Side-chain requirements of a minibinder for ribosome-binding factor A

The site on ribosome-binding factor A from a Flavobacteriales bacterium is chemically mixed. Its strands place phenylalanine and methionine beside small hydroxyl-bearing residues, while its helices combine aliphatic and aromatic side chains with amides and charges. A binder has to cover the nonpolar surface without leaving buried polar groups unpartnered. All structures and binding effects described here are computed estimates, and none has been tested by experiment.

The target sequence is: MENRRQQKIAKVLKQDLAVLFQRESRTMFNGAFITVTSVRVTADLSYAKVHLSIMGKNDENILETVKTKSVEIRTIIAKQVRHQMRKVPNFQFYIDDSLDYYEQIDELLKK

The starting minibinder, of 94 residues, is: HVTEADYEALFEVWEALVRFFQEPTPEAKREALRLADEGIRRFKGKMPKQAERLKALRGLINQAEDPEARLEYAQLAILAGNRAKKDRREAARQ

Predicted structure:
Amino acid sequence: MENRRQQKIAKVLKQDLAVLFQRESRTMFNGAFITVTSVRVTADLSYAKVHLSIMGKNDENILETVKTKSVEIRTIIAKQVRHQMRKVPNFQFYIDDSLDYYEQIDELLKK
Amino acid sequence: HVTEADYEALFEVWEALVRFFQEPTPEAKREALRLADEGIRRFKGKMPKQAERLKALRGLINQAEDPEARLEYAQLAILAGNRAKKDRREAARQ
């Protein structure tokens, strides 16, 4: 079970990463539309496992671009959150291929 | 049946919706509305689940004042577009 510190870090990182991917879509990610579906922080707080859904042409190449830029992304995030956490985990990026998140759109239809 | 041109048109609709929710300019709104309405009509017989999702997201265009809501709506549009991409791959293997 994740402790409260892991959950707080994950929540902050998920929000800040989502904004970064939206903001830098054209400049860093070739116009790809990237959303963060989950962030999980390891118990030792050294890594954040970030799952992404990527829409656009060449989405497999976009994941590699995100991985290649992971140090730059971490540096940007570390500057943005320095008042909330002293040490930002290293990021590991994955494509989210779970069906659970596709059901979110269908739940919206109920409203 | 569903053609490659149908999938490309569907991806264009989803991209226009994401673009609007991420940057809600009047031009992006007009384009998202046009493509969503066209897509709902075009796909309701061929890809009824996608047409239903388009209709739901199209209905949120006028409710996108809150930036946090827009981030969520963009996320939902990205997920729906990616489901269509998986459907395309599934269809191509037959």

The binder meets the target through helices 1, 3 and 4. Each round makes a change to the working design, meaning the best design so far, and is judged against it. Only improvements are carried forward.

Round 1 makes Ile78→Phe in helix 4, and predicted affinity falls sharply. The isoleucine rests against target Phe33 and Thr35, whereas the variant cannot be placed reliably on the target. The ring may be too bulky to fit against the strands.

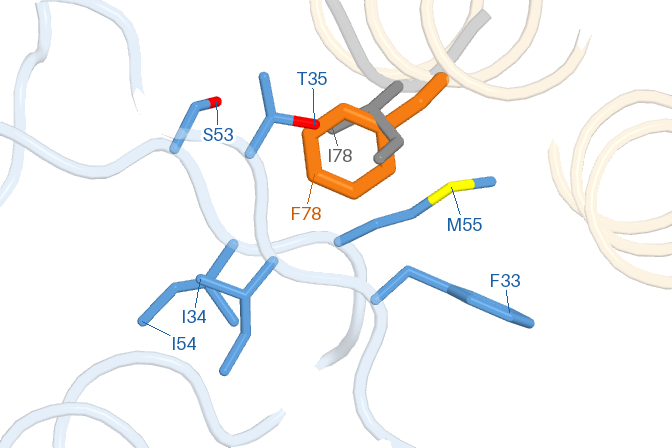
Ile78→Phe with target Phe33, Thr35, Ser53 and Met55, showing the old side chain in gray, the new in orange and target residues in blue. These views use one predicted model apiece and draw its polar contacts as dashes; the discussion ignores those that don't recur across predictions.

With Val18→Gln in helix 1, round 2 is predicted to bind far worse. Valine lies against target Phe33 and Met55, and glutamine yields no dependable model of the complex. A plausible cause is the cost of burying an amide against nonpolar side chains.

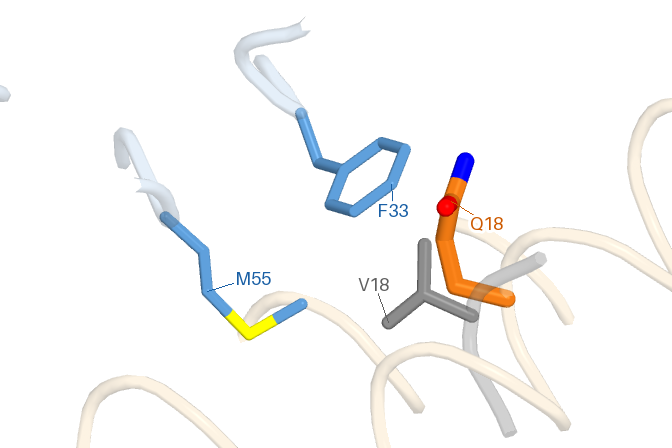
Val18→Gln beside target Phe33 and Met55.

Round 3 introduces Lys85→Thr in helix 4, and predicted affinity is lower. Threonine keeps the hydrogen bond to the backbone of target Gly56 but loses the salt bridge to Asp59. A long, positive side chain may suit this position better, although binder Arg89 takes up pairing with Asp59 and other contacts shift, so the cause is uncertain.

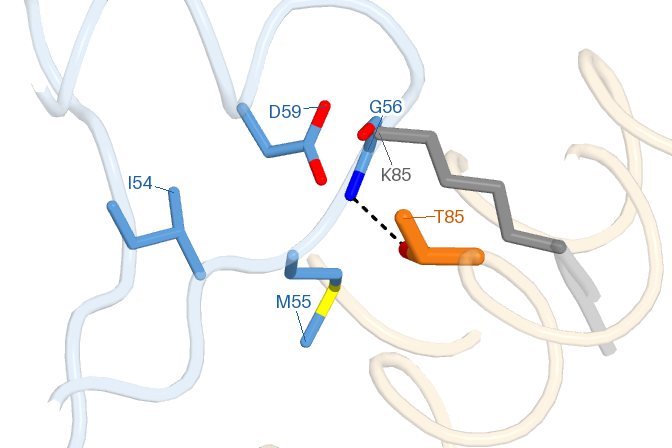
Lys85→Thr near target Met55, Gly56 and Asp59.

In round 4, Gln22→Phe in binder helix 1 raises predicted affinity. The glutamine touched only the target's own Gln22. Phenylalanine keeps that contact, reaches target Ser25 and Phe33, and forms a hydrogen bond from its backbone to target Gln22. The broader coverage probably outweighs losses elsewhere, including the salt bridge of binder Lys85. The change enters the working design.

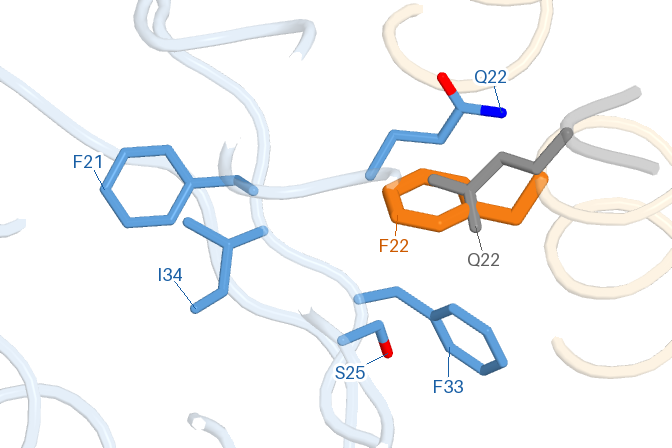
Binder Gln22→Phe among target Phe21, Gln22, Ser25 and Phe33.

Val18→Ile, in round 5, leaves predicted affinity about the same. Isoleucine meets target Phe33 and Met55 just as valine does. Set beside the glutamine result, this suggests that nonpolar character matters more here than a small difference in size. Valine stays.

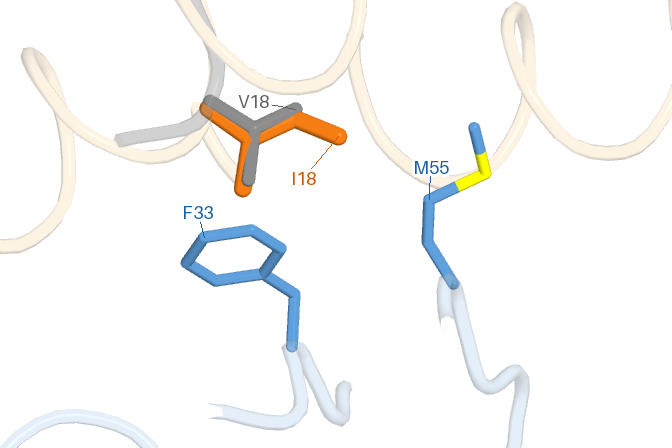
Val18→Ile with target Phe33 and Met55.

Round 6 makes Glu15→Asp in helix 1, and the variant is predicted to bind worse. Both acids only graze target Phe33 and Met55. Elsewhere, binder Lys86 loses touch with target Leu99, but the local contacts do not explain the decline.

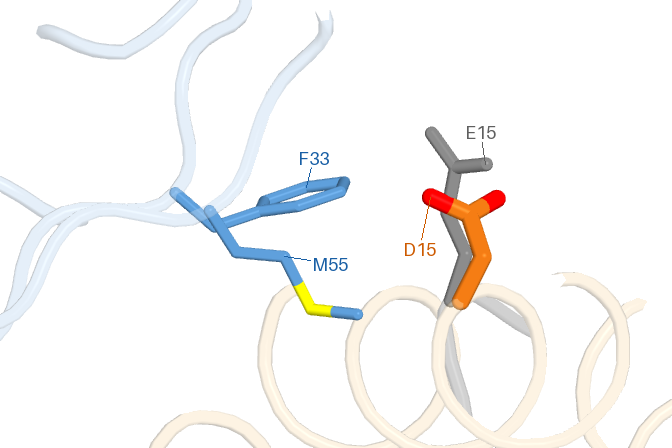
Glu15→Asp near target Phe33 and Met55.

After Lys86→Arg in helix 4, round 7 shows essentially unchanged predicted affinity. Lysine leans on target Leu99, while arginine lies against Tyr102 and hydrogen-bonds to the backbone of Asp97. These long, positive side chains appear to offer comparable ways of meeting this region, and lysine is retained.

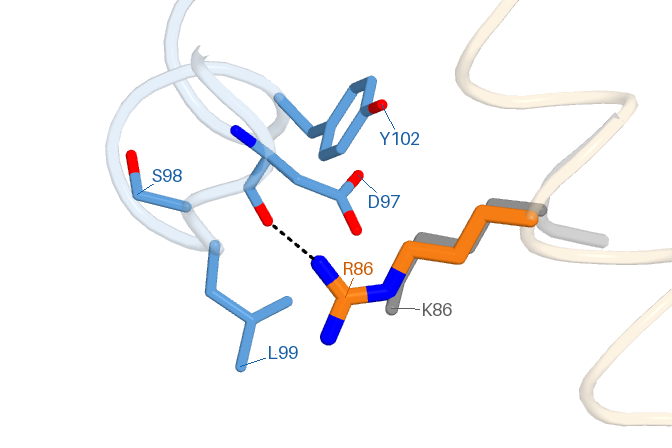
Lys86→Arg alongside target Asp97, Leu99 and Tyr102.

Round 8 tests Arg53→Ile in helix 3, and predicted affinity holds roughly steady. Arginine forms a salt bridge with target Asp106 and touches Leu109, whereas isoleucine settles against Tyr102 and Ile105. The new nonpolar contact may compensate for the lost charge pair. The working design keeps arginine.

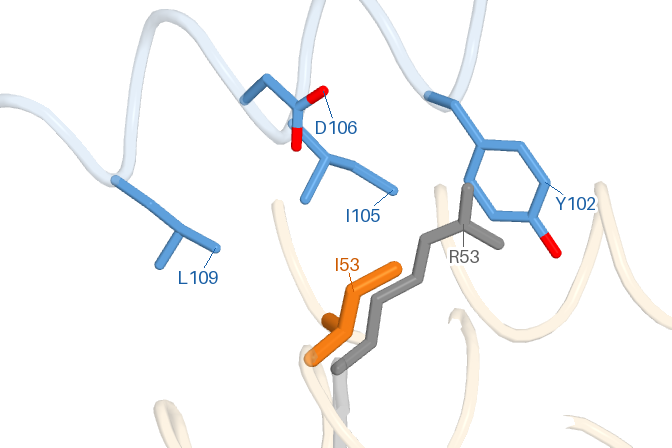
Arg53→Ile with target Tyr102, Ile105, Asp106 and Leu109.

In round 9, Gln75→Asn in helix 4 lowers predicted affinity. Both amides touch target Thr35, but the shorter one hydrogen-bonds to that threonine instead of Tyr101. Binder Lys49 also loses its salt bridge to target Asp106. Reduced reach may be responsible, though the Tyr101 bond alone is a weak explanation, since it disappears without evident cost in rounds 7 and 8.

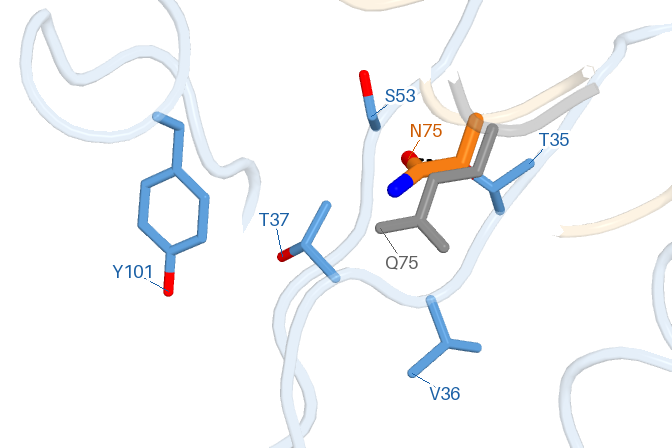
Gln75→Asn near target Thr35, Thr37 and Tyr101.

Round 10 brings Asn82→Ser in helix 4, and predicted affinity falls. Asparagine hydrogen-bonds to target Ser53 and the backbone of Ile54. Serine keeps the Ser53 bond but exchanges the backbone partner for Tyr102. The longer amide seems better suited to bridging the strand's side chain and backbone, although contacts also rearrange elsewhere.

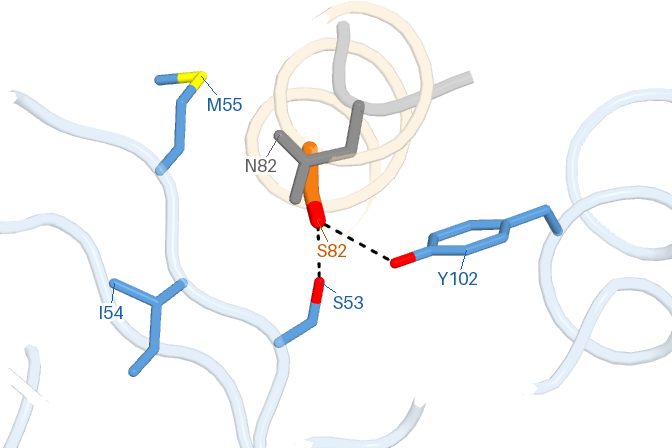
Asn82→Ser with target Ser53, Ile54 and Tyr102.

With Gly81→Ile in helix 4, the round 11 variant is predicted to bind worse. Glycine scarcely reaches target Met55, and isoleucine makes fuller contact with it. However, binder Ile78 parts from target Thr35, and binder Arg53 from target Leu109. Accommodating this branched side chain may disturb the surrounding fit.

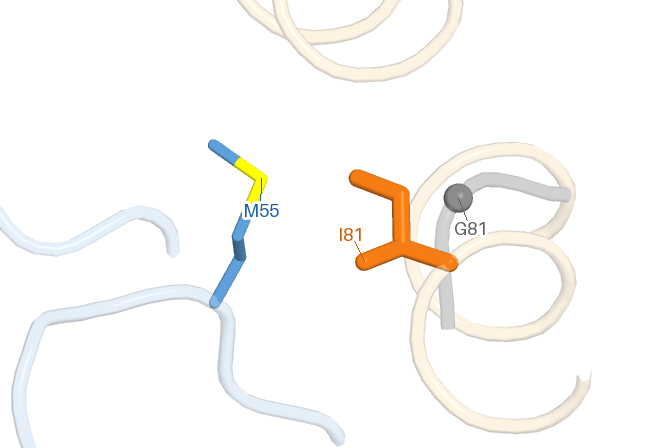
Gly81→Ile beside target Met55.

Round 12 makes Lys85→Arg, with no appreciable effect on predicted affinity. In the current working design, lysine only brushes target Gly56, while arginine lies more fully against it. Unlike threonine, arginine preserves length and positive charge, which may be why it is tolerated. Lysine remains.

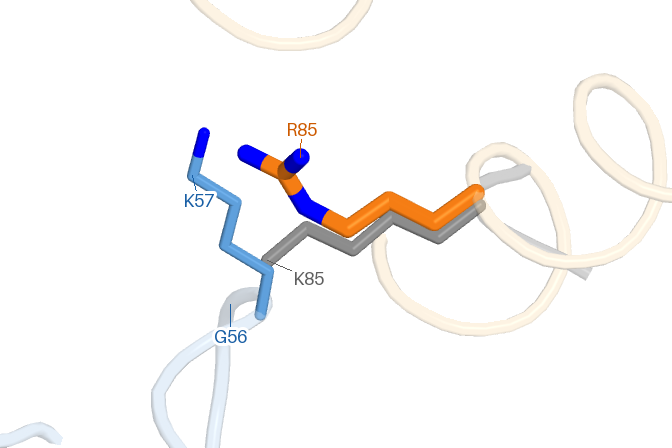
Lys85→Arg near target Gly56 and Lys57.

Round 13 introduces Ile78→Val, and predicted affinity rises. Valine gives up isoleucine's contact with target Phe33 but stays against Thr35, Ser53 and Met55, while binder Phe22 gains contact with target Ile34 and Thr35. A smaller residue may let the binder seat more comfortably on the strands, consistent with the large loss seen for phenylalanine at position 78. Val78 joins Phe22 in the working design.

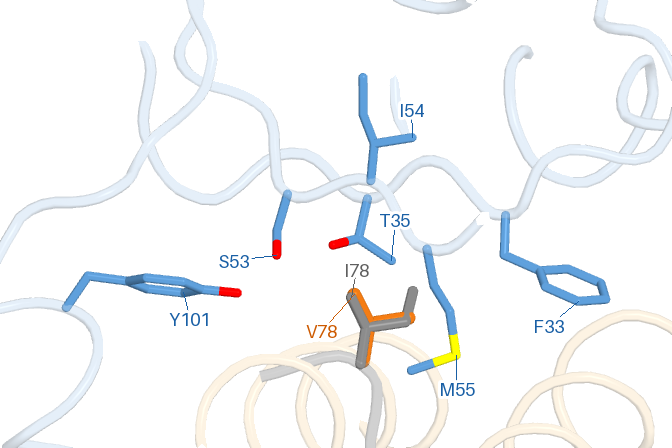
Ile78→Val among target Phe33, Thr35, Ser53 and Met55.

Following Phe22→Tyr in round 14, predicted affinity is much lower. Tyrosine retains the interactions with target Gln22 and Phe33, but trades close packing against Ile34 and Thr35 for a hydrogen bond to the Ile34 backbone. The hydroxyl may displace the ring, or cost more to strip of water than its new bond repays.

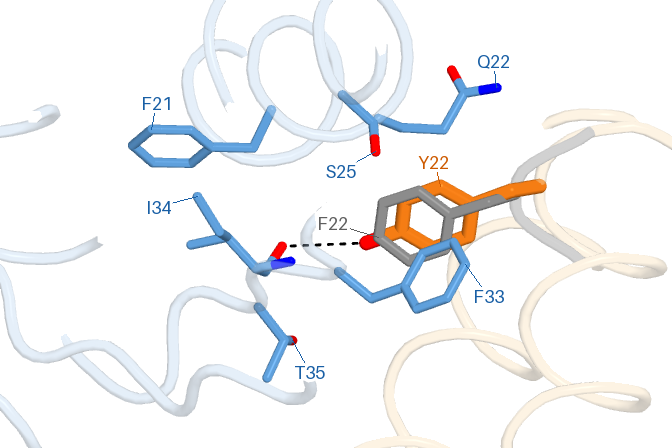
Phe22→Tyr with target Gln22, Phe33, Ile34 and Thr35.

Round 15 tests Gly81→Leu, which is predicted to bind about as well as the working design. Leucine adds contact with target Met55, while binder Phe22 loses target Ile34 and binder Lys49 loses its salt bridge. Gains and losses may cancel, and glycine is kept. Leucine fares better than isoleucine did, but nearby position 78 has since changed, so shape alone cannot be credited.

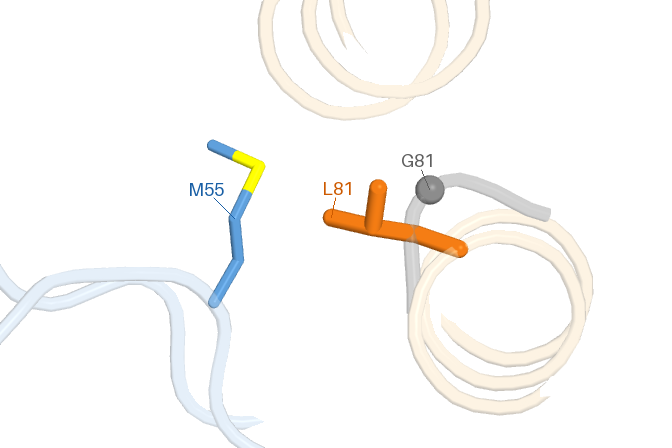
Gly81→Leu beside target Met55.

Gln75→Arg, in round 16, makes little difference to predicted affinity. Either side chain rests on target Thr35, and the working design already lacks the hydrogen bond to target Tyr101. Together with the asparagine result, this hints that length matters more here than charge. Glutamine stays.

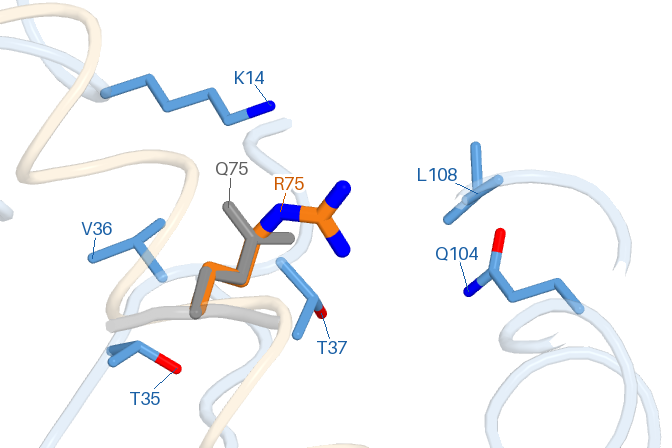
Gln75→Arg near target Lys14, Thr35, Thr37 and Gln104.

Round 17 places Arg83→Trp in helix 4, and predicted affinity drops. Arginine both lies against target Tyr102 and hydrogen-bonds to its backbone. Tryptophan keeps only the packing, and binder Leu76 separates from target Leu109. The rigid indole probably cannot reproduce the reach of arginine's flexible chain and polar tip.

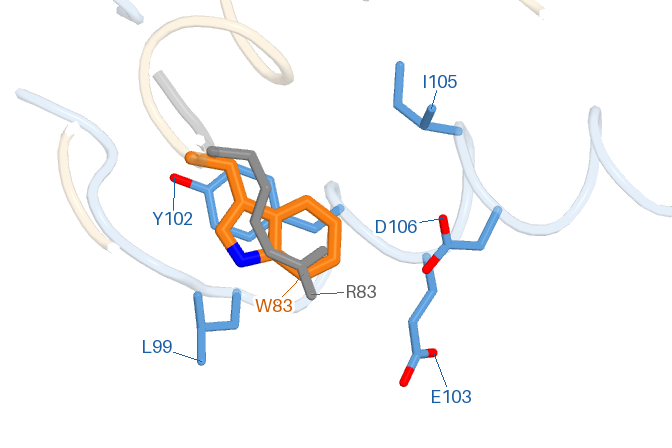
Arg83→Trp with target Leu99, Tyr102 and Asp106.

With Ala74→Met in helix 4, round 18 is predicted to bind better. Alanine makes only glancing contact with target Thr35, whereas methionine extends to target Gln22, which binder Leu71 ceases to touch. Binder Leu79 also gains contact with target Gln104, though binder Leu76 loses target Leu109. The flexible methionine plausibly fills space that alanine leaves open, and the change is adopted.

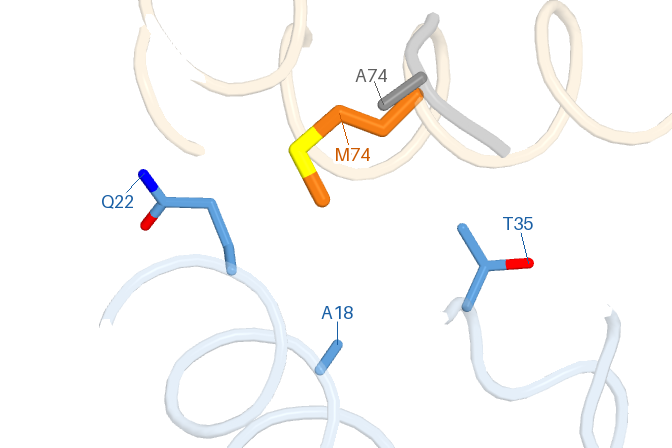
Ala74→Met near target Ala18, Gln22 and Thr35.

The best design overall carries Gln22→Phe + Ile78→Val + Ala74→Met. Its predicted affinity is far higher than that of the starting design, and its interface is modeled with confidence.

Its sequence is: HVTEADYEALFEVWEALVRFFFEPTPEAKREALRLADEGIRRFKGKMPKQAERLKALRGLINQAEDPEARLEYMQLAVLAGNRAKKDRREAARQ

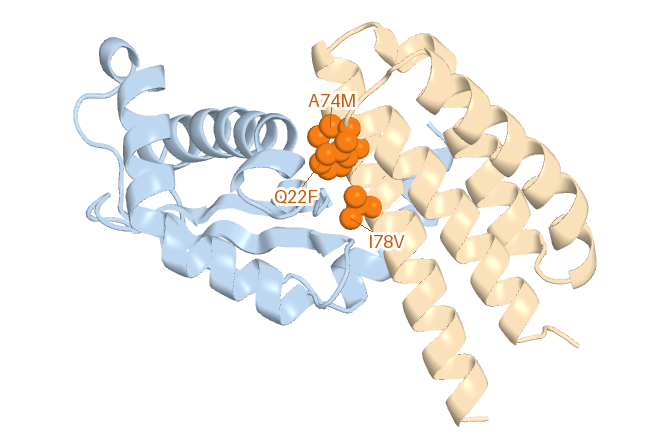
The final complex, with the target in pale blue, the binder in pale orange and side chains that differ from the start as orange spheres.

For this target, the predictions favor closely fitted nonpolar side chains over the strands and the adjoining helix. On the binder, that means valine or isoleucine at 18 against target Phe33 and Met55, phenylalanine at 22 across target Gln22, Phe33 and Thr35, and a compact valine at 78 over target Thr35, Ser53 and Met55. Methionine at 74 extends the coverage of target Gln22.

Among polar residues, they favor binder Asn82 and Arg83, which reach the target backbone at Ile54 and Tyr102 respectively. Long side chains are preferred at 75 and 85, and glutamate over aspartate at 15, while 86 accepts lysine or arginine and 53 accepts arginine or isoleucine. Binder Ala56, Leu57, Leu76, Leu79 and Ala80 cover the target helix from Tyr101 to Leu109, although their individual contributions are untested.

The predictions weigh most heavily against an amide at 18, an added hydroxyl on the ring at 22 and an aromatic ring at 78. They also disfavor shortening the polar residues at 75, 82 and 85 or placing tryptophan at 83, and they show no benefit from added bulk at 81, even where it creates a new contact.